# Mutating a minibinder against an Mrr-like N-terminal domain

The target was a bacterial restriction system protein containing an Mrr-like N-terminal domain: MKTKRALTDWVLEALKALGGTGMPEQVGKYIWEHHQAELESSDSLFYTWQYDIRWAVKKLRDAGKIAPGEQNRTGKPWVLVQPGRTRR

The starting design was a helical minibinder of 76 residues: SESRRERHRRRKVRELGPELYRDPRLYRLFDAFLDAAPDYRAGQRASRRLVAYLRANGKSQYVEGMKAVARAVLSQ

The two are predicted to dock like this:
Amino acid sequence: MKTKRALTDWVLEALKALGGTGMPEQVGKYIWEHHQAELESSDSLFYTWQYDIRWAVKKLRDAGKIAPGEQNRTGKPWVLVQPGRTRR
Amino acid sequence: SESRRERHRRRKVRELGPELYRDPRLYRLFDAFLDAAPDYRAGQRASRRLVAYLRANGKSQYVEGMKAVARAVLSQ
Repeated sequence: MKTKRALTDWVLEALKALGGTGMPEQVGKYIWEHHQAELESSDSLFYTWQYDIRWAVKKLRDAGKIAPGEQNRTGKPWVLVQPGRTRR
Repeated sequence: SESRRERHRRRKVRELGPELYRDPRLYRLFDAFLDAAPDYRAGQRASRRLVAYLRANGKSQYVEGMKAVARAVLSQ
């Protein structure tokens, strides 16, 4: 059974596949298309995963893997932090 | 039976997913509703906006799936 911790891996996977930047709905589309079977096999994550992505993004931001977001910006993309690029 | 009701709920949630990705406005309204839902008054306002949008756009079939998601989120 998958837990919401798997979403952190899947959000990173999705953003990498999207070229480092993706709108929340694009990330959600990717996760459904690539991990639907895993979501379907869960009793609870199947229902909650579209909400739990927000927790996953927060965890990734706290870990420095996703760029800090602006307040009230659900219409803004999620952006991977690229290693070594912030110093150029 | 409960098994039949569960299969129905899962089907409604399954059909909701692709629509959220096809309609960015719906996605944002649903996300706002889930964010507001723990606060009763804010949740009710956001729910009314969401349902009004669905009805105005001929998408009332998605209300049941959204309720199932919200119930699960509020129960965790």

The site on the target was almost entirely helical. It ran from Pro24 and Glu25 past Gly28, Lys29 and Trp32, through a polar stretch including Glu40, Ser42 and Asp43, to an aromatic-rich surface formed by Phe46, Tyr47, Thr48, Trp49, Gln50, Tyr51, Asp52 and Arg54. The binder met it with helices 1, 2 and 4 and its last residue.

All structures here were computed, as was every gain, loss or tie in binding; nothing was measured. Each round was made from the best design so far and compared with it.

## Round 1: Tyr27→Asn

Tyr27→Asn gave a far poorer predicted binder and was dropped. The tyrosine, on binder helix 2, had lain against target Pro24 and Glu25, whereas asparagine reached only Glu25. Binder Tyr21 also lost touch with target Trp49. Rings stack well on proline, and a short amide probably covered too little of this patch.

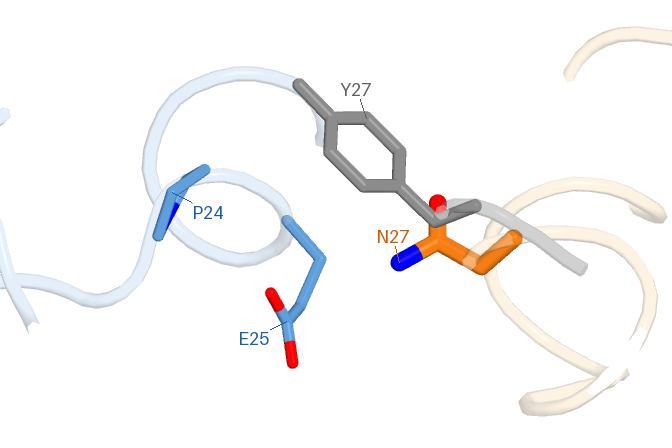
Tyr27→Asn beside target Pro24 and Glu25, with the old side chain gray, the new one orange and target residues blue. Dashes in these pictures mark polar contacts in a single prediction; the description keeps to bonds found in a majority of the models.

## Round 2: Glu6→Ala/Ala72→Val

With Glu6→Ala/Ala72→Val, predicted binding was essentially unchanged, and the pair was not kept. Alanine gave up the hydrogen bond from binder helix 1 to target Tyr47. On helix 4, valine retained the contact with Tyr47 and added target Thr48. Either both changes mattered little or they offset each other.

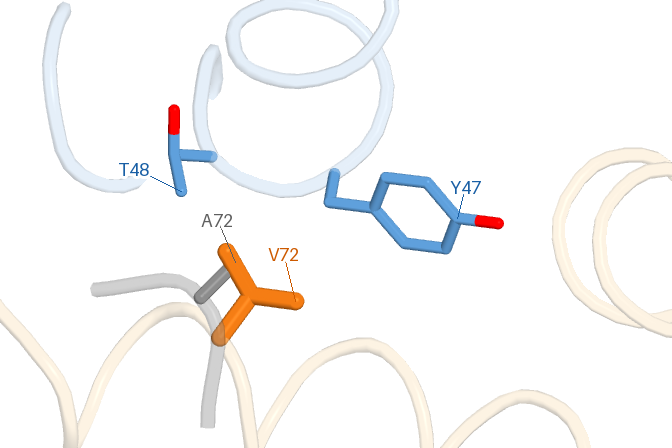
Ala72→Val with target Tyr47 and Thr48.

## Round 3: Arg10→Ile/Tyr21→Thr

Arg10→Ile/Tyr21→Thr was predicted to impair binding severely and was discarded. The variant could not be placed reliably on the target. Binder Arg10 had hydrogen-bonded to the backbone of target Glu40 and Ser42 while resting on Phe46 and Tyr47. Binder Tyr21 had covered target Glu25, Gly28, Lys29, Trp32 and Trp49. Both long side chains on helix 1 became short, branched ones together, so the damage could not be apportioned.

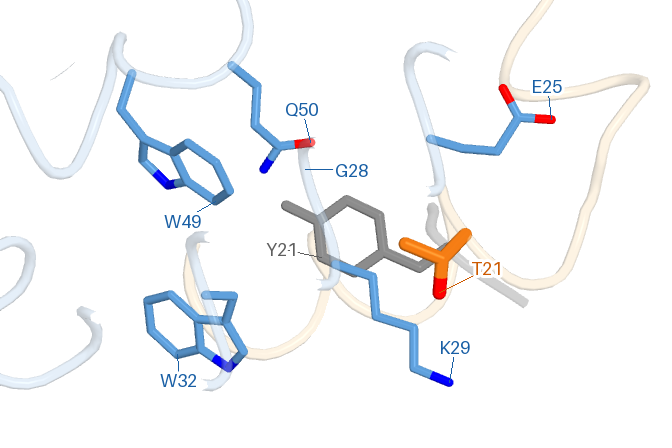
Tyr21→Thr among target Glu25, Gly28, Lys29, Trp32, Trp49 and Gln50.

## Round 4: Arg10→Lys/Asp31→Glu

Predicted affinity increased with Arg10→Lys/Asp31→Glu, which became the best design so far. Lysine traded arginine's backbone hydrogen bonds for a salt bridge to target Asp43 and stayed against Phe46. On helix 2, Glu31 lost the aspartate's salt bridge to target Arg54 and only grazed that residue and Pro24. Elsewhere, binder Tyr21 gained a hydrogen bond to target Gln50, and binder Arg9 settled against target Tyr47. With bonds both made and broken, neither mutation could be credited alone.

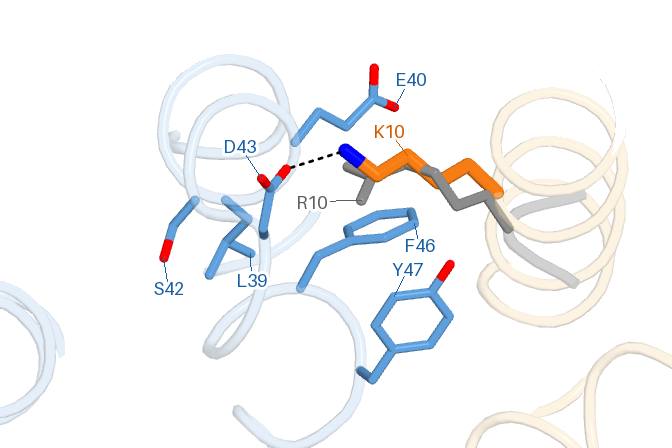
Arg10→Lys with target Leu39, Glu40, Ser42, Asp43, Phe46 and Tyr47.

## Round 5: Glu31→Ser/Ala37→Thr

Glu31→Ser/Ala37→Thr reduced predicted binding and was set aside. Serine made a hydrogen bond to target Arg54, but threonine, also on helix 2, lost the alanine's light contact with target Tyr51. Removing a negative charge near Arg54 may have cost something, as may placing a β-branched residue in a helix.

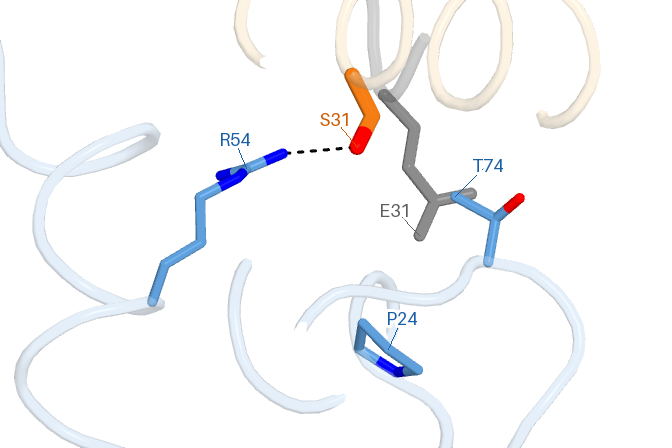
Glu31→Ser near target Pro24, Arg54 and Thr74.

## Round 6: Tyr27→His/Phe30→Leu

Tyr27→His/Phe30→Leu was predicted to be tolerated, but brought no gain and was not adopted. Histidine lay against target Glu25 as tyrosine had. Leucine only brushed target Gln50, where the helix 2 phenylalanine had made fuller contact. Unlike asparagine, histidine preserved a ring at position 27, which may explain the milder result.

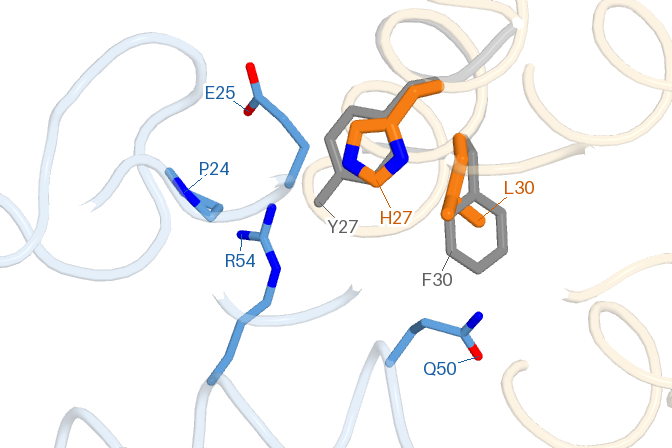
Tyr27→His/Phe30→Leu with target Pro24, Glu25, Gln50 and Arg54.

## Round 7: Val73→Ile

Val73→Ile produced a better predicted binder and was carried forward. Both side chains reached from helix 4 to target Thr48 and Tyr51, so isoleucine's extra carbon probably filled the same hydrophobic space more snugly. Binder Lys10 also picked up a hydrogen bond to the backbone of target Glu40.

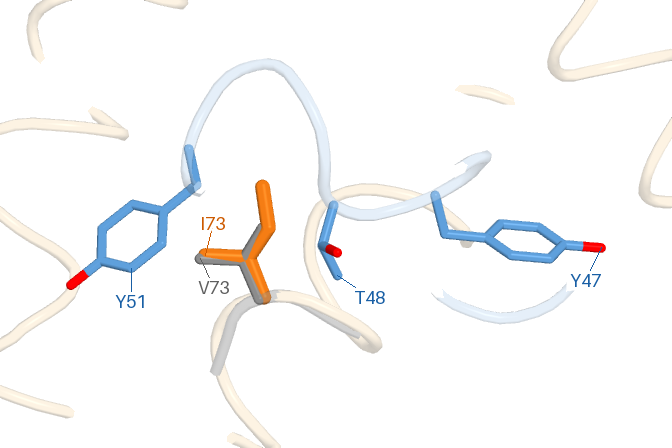
Val73→Ile against target Tyr47, Thr48 and Tyr51.

## Round 8: Leu20→Phe/Tyr21→Glu

Predicted affinity decreased sharply with Leu20→Phe/Tyr21→Glu, and the pair was rejected. No dependable bound structure emerged. Binder Leu20 had only skimmed target Gln50, while Tyr21 had hydrogen-bonded to it and covered Glu25, Gly28 and Lys29. Replacing that ring with an acid near target Glu25 was a plausible cause, though the bulkier Phe20 may have contributed.

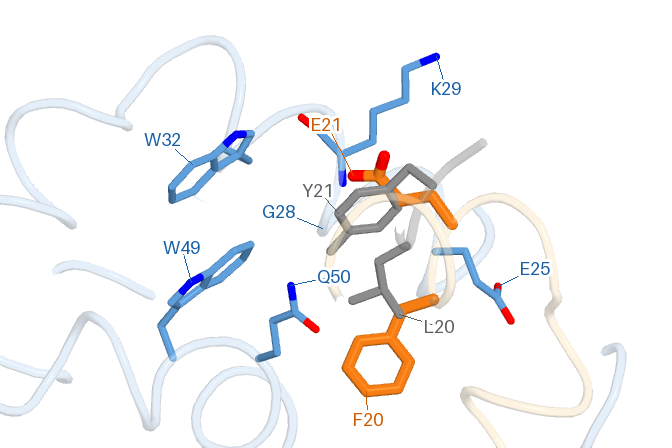
Leu20→Phe/Tyr21→Glu with target Glu25, Gly28, Lys29, Trp32, Trp49 and Gln50.

## Round 9: Val13→Gln/Leu20→Glu

Val13→Gln/Leu20→Glu was predicted to be very damaging and went no further. Its position on the target was uncertain. Binder Val13 had sat against the rings of target Phe46 and Tyr47, a greasy spot likely to suit a polar amide poorly. Leu20 had hardly met the target, but a charge there might have disturbed the binder's own core.

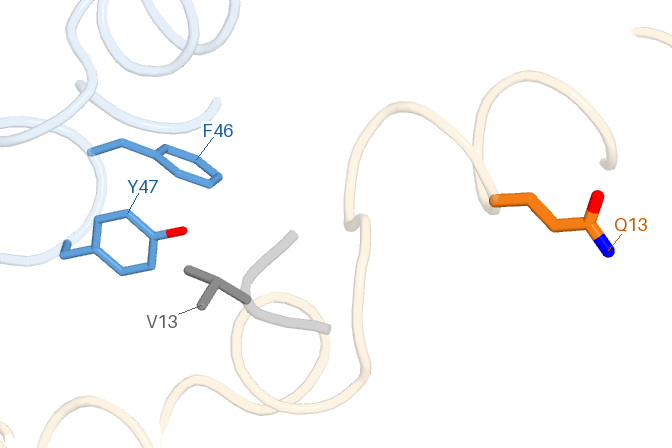
Val13→Gln by target Phe46 and Tyr47, with the variant overlaid on the earlier design's pose.

## Round 10: Tyr21→Thr

On its own, Tyr21→Thr greatly reduced predicted binding, so tyrosine stayed. Threonine touched only target Lys29, giving up Glu25, Gly28 and the hydrogen bond to Gln50. A glycine leaves a flat opening on a helix surface, which a ring can cover and threonine was probably too short to reach. This mutation alone could have accounted for much of the loss in round 3.

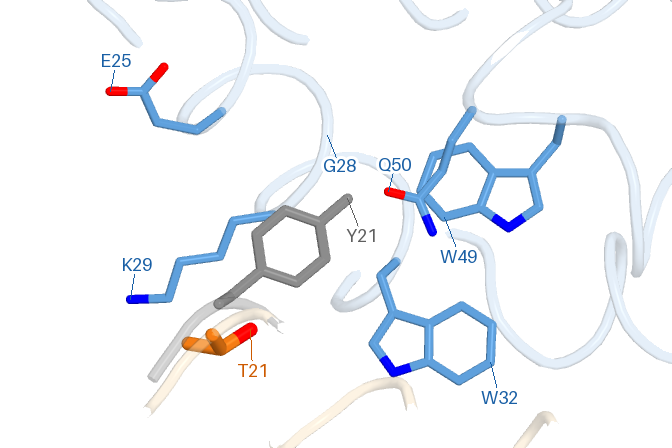
Tyr21→Thr facing target Glu25, Gly28, Lys29, Trp32, Trp49 and Gln50.

## Round 11: Arg9→Met/Ala68→Gln

Arg9→Met/Ala68→Gln left predicted binding about the same and was not retained. Met9 on helix 1 and Gln68 on helix 4 each touched target Tyr47, as their predecessors had, although binder Ala72 lost that contact. These positions around the ring appeared to accept quite different side chains.

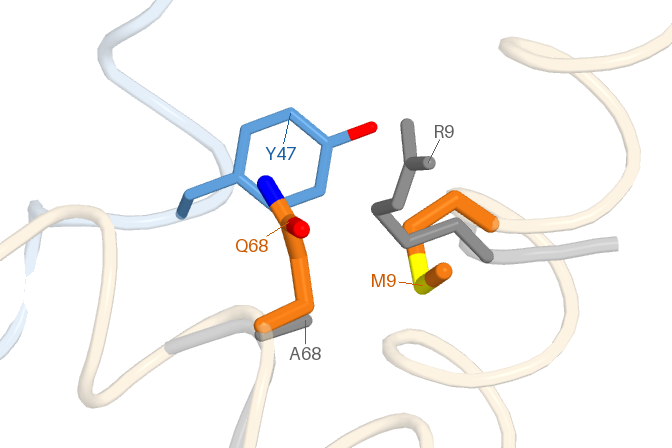
Arg9→Met/Ala68→Gln around target Tyr47.

## Round 12: Lys10→Arg/Tyr27→Trp

Lys10→Arg/Tyr27→Trp was predicted to improve binding and became the best design so far. Arginine gave up lysine's salt bridge, but hydrogen-bonded to the backbone of target Glu40, Ser42 and Asp43 and lay along Phe46 and Tyr47. Tryptophan restored contact with target Pro24 and added a hydrogen bond to Glu25. A guanidinium group suits a cluster of backbone carbonyls, and an indole offers both a broad face and a donor, so either or both may have helped.

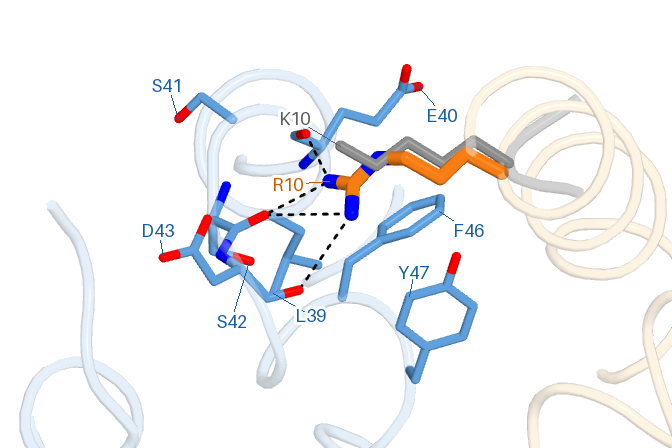
Lys10→Arg with target Leu39, Glu40, Ser41, Ser42, Asp43, Phe46 and Tyr47.

## Round 13: Phe30→Tyr

Phe30→Tyr made a much poorer predicted binder and was dropped. The ring still met target Gln50, but binder Arg10 lost its hold on target Ser42, Asp43 and Tyr47. The local contacts did not explain the loss. Since leucine had been tolerated in round 6, the added hydroxyl may have been too polar or bulky for this space.

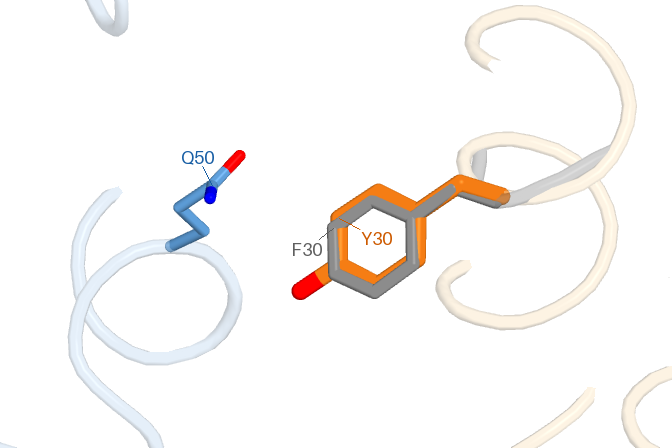
Phe30→Tyr next to target Gln50.

## Round 14: Arg10→Lys/Asp35→Ala

Predicted affinity decreased with Arg10→Lys/Asp35→Ala, and neither was kept. Lysine again replaced the backbone hydrogen bonds with a salt bridge to target Asp43. Alanine removed the salt bridge from helix 2 to target Arg54, and binder Pro18 left target Trp32. Lysine had been part of a predicted improvement earlier, which made the lost aspartate a reasonable suspect, though it was not tested alone.

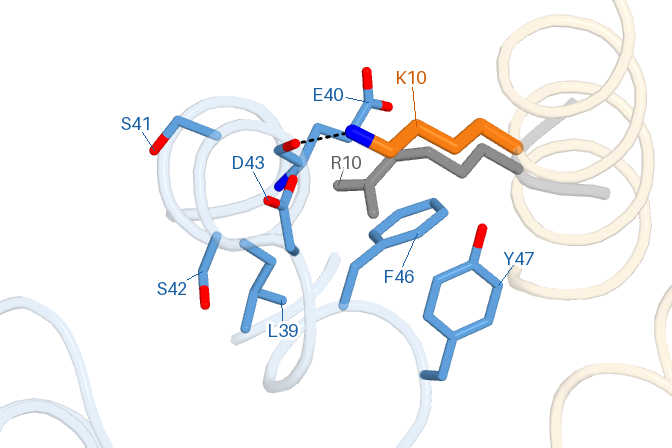
Arg10→Lys alongside target Leu39, Glu40, Ser41, Ser42, Asp43, Phe46 and Tyr47.

## Round 15: Arg10→Lys/Tyr21→Gln

Arg10→Lys/Tyr21→Gln was predicted to impair binding heavily and was discarded. Lysine rested on target Phe46 and Tyr47 without a polar bond. Glutamine kept target Glu25 and the hydrogen bond to Gln50 but uncovered Gly28 and Lys29, and binder Trp27 slipped off target Pro24. The hydrogen bond apparently could not stand in for the ring, though lysine may have shared the blame.

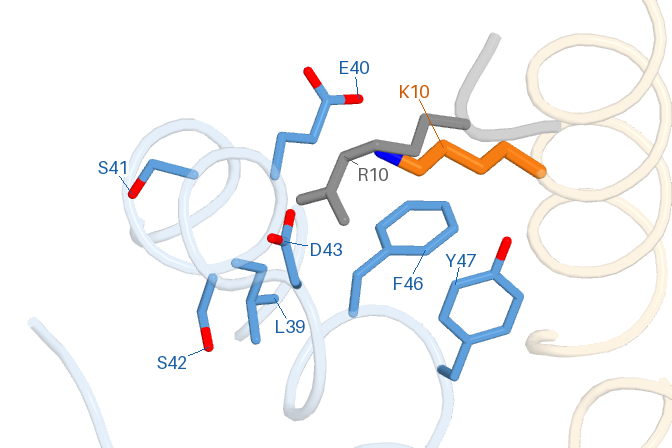
Arg10→Lys near target Leu39, Glu40, Ser41, Ser42, Asp43, Phe46 and Tyr47.

## Round 16: Glu31→Leu

With Glu31→Leu, predicted binding was greatly reduced, so glutamate remained. On paper the change looked helpful: it removed a negative charge close to target Glu25, and leucine made contact with target Tyr51 and Arg54. However, the hydrogen bonds from binder Tyr21 to target Gln50, Trp27 to target Glu25 and Arg10 to target Asp43 all disappeared. Leucine may have shifted the binder at the expense of better interactions.

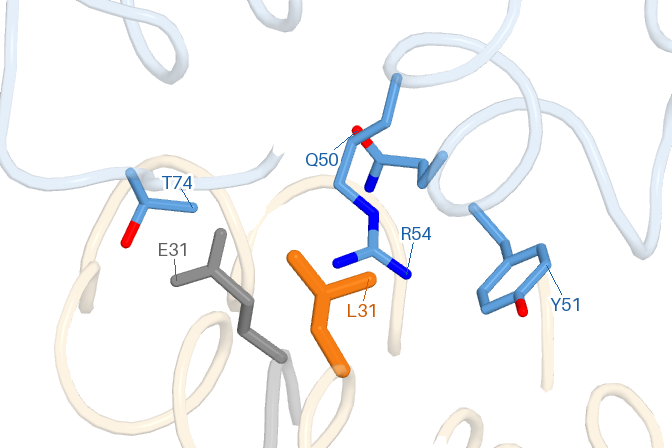
Glu31→Leu with target Gln50, Tyr51, Arg54 and Thr74, the old binder overlaid on the new pose.

## Round 17: Leu20→Gln/Leu34→Glu

Leu20→Gln/Leu34→Glu caused a large drop in predicted affinity and was rejected. The complex could not be modelled with confidence. Binder Leu34 on helix 2 had nestled against target Gln50, Tyr51 and Arg54, and burying a carboxylate there would probably be costly even beside an arginine. Glutamine also removed the hydrophobic side chain at position 20, leaving the cause unresolved.

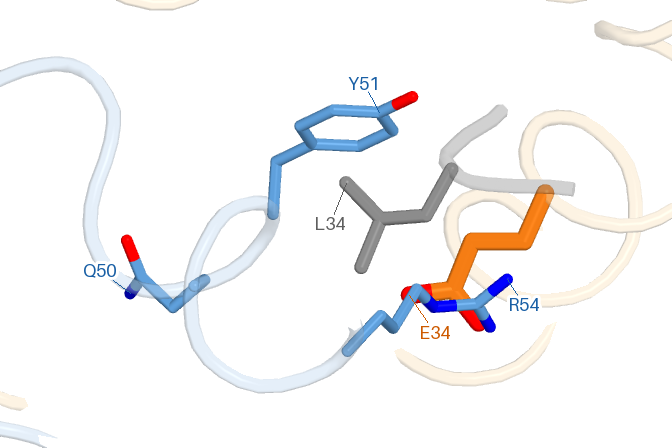
Leu34→Glu by target Gln50, Tyr51 and Arg54, with the variant overlaid on the earlier design's pose.

## Round 18: Tyr21→Leu

Tyr21→Leu was predicted to be highly damaging and was not kept. No trustworthy binding arrangement was found. Leucine offered neither a flat ring to cover target Glu25, Gly28 and Lys29 nor a hydroxyl for Gln50, suggesting that hydrophobicity alone was not enough.

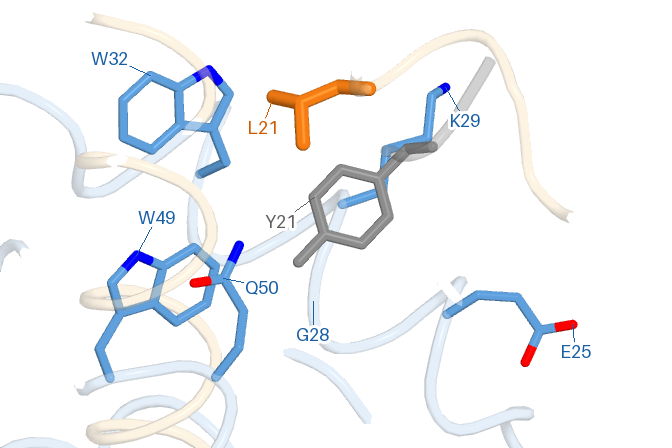
Tyr21→Leu with target Glu25, Gly28, Lys29, Trp32, Trp49 and Gln50, the variant overlaid on the earlier design's pose.

## Round 19: Arg9→Val/Glu31→Leu

Arg9→Val/Glu31→Leu yielded a far poorer predicted binder and was set aside. It too lacked a reliable placement on the target. Binder Arg9 had only grazed target Tyr47, and Glu31 had sat near target Glu25. Leu31 had already caused a large predicted loss alone, and valine did not rescue it.

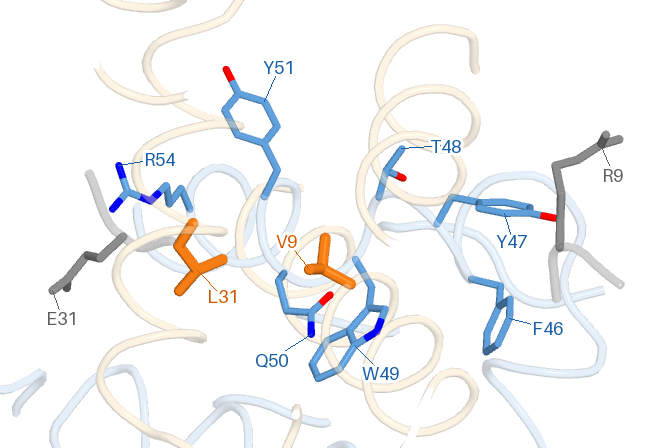
Arg9→Val/Glu31→Leu with target Phe46 through Tyr51 and Arg54, the variant overlaid on the earlier design's pose.

## The resulting design and the target's preferences

The best design overall came from round 12: SESRRERHRRRKVRELGPELYRDPRLWRLFEAFLDAAPDYRAGQRASRRLVAYLRANGKSQYVEGMKAVARAILSQ

It differed from the start by Tyr27→Trp/Asp31→Glu/Val73→Ile, with position 10 back at arginine. It was a far better predicted binder than the starting design, and its interface was modelled with confidence.

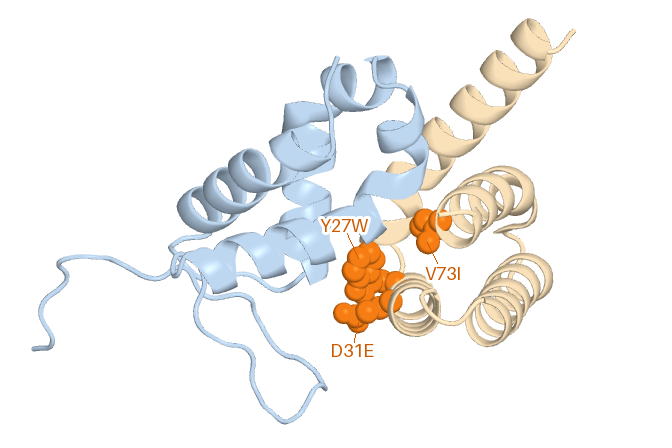
The final complex, with the target pale blue, the binder pale orange and side chains that differ from the start as orange spheres.

The predictions favored aromatic rings over the target surface from Pro24 to Lys29. Binder position 21 needed tyrosine, covering Gly28 and bonding to Gln50, and every variant without it fared far worse. Position 27 favored a ring, with tryptophan in the best design.

Over the target's aromatic patch, the predictions favored hydrophobic binder residues: valine at 13 against Phe46 and Tyr47, leucine at 34 against Tyr51 and, most clearly, isoleucine at 73 against Thr48 and Tyr51. Phenylalanine or leucine suited position 30, and leucine was best left at 20. Around these, they favored a long basic residue at binder position 10 for target Glu40 to Asp43, and acids at 31 and 35 near target Arg54. Binder positions 6, 9, 68 and 72 accepted some change without predicted gain.

The changes to avoid, by these predictions, were loss of the ring at binder position 21 or 27, tyrosine at 30 and leucine at 31. Polar residues at 13, 20 and 34 also looked harmful, although they were tested only in pairs.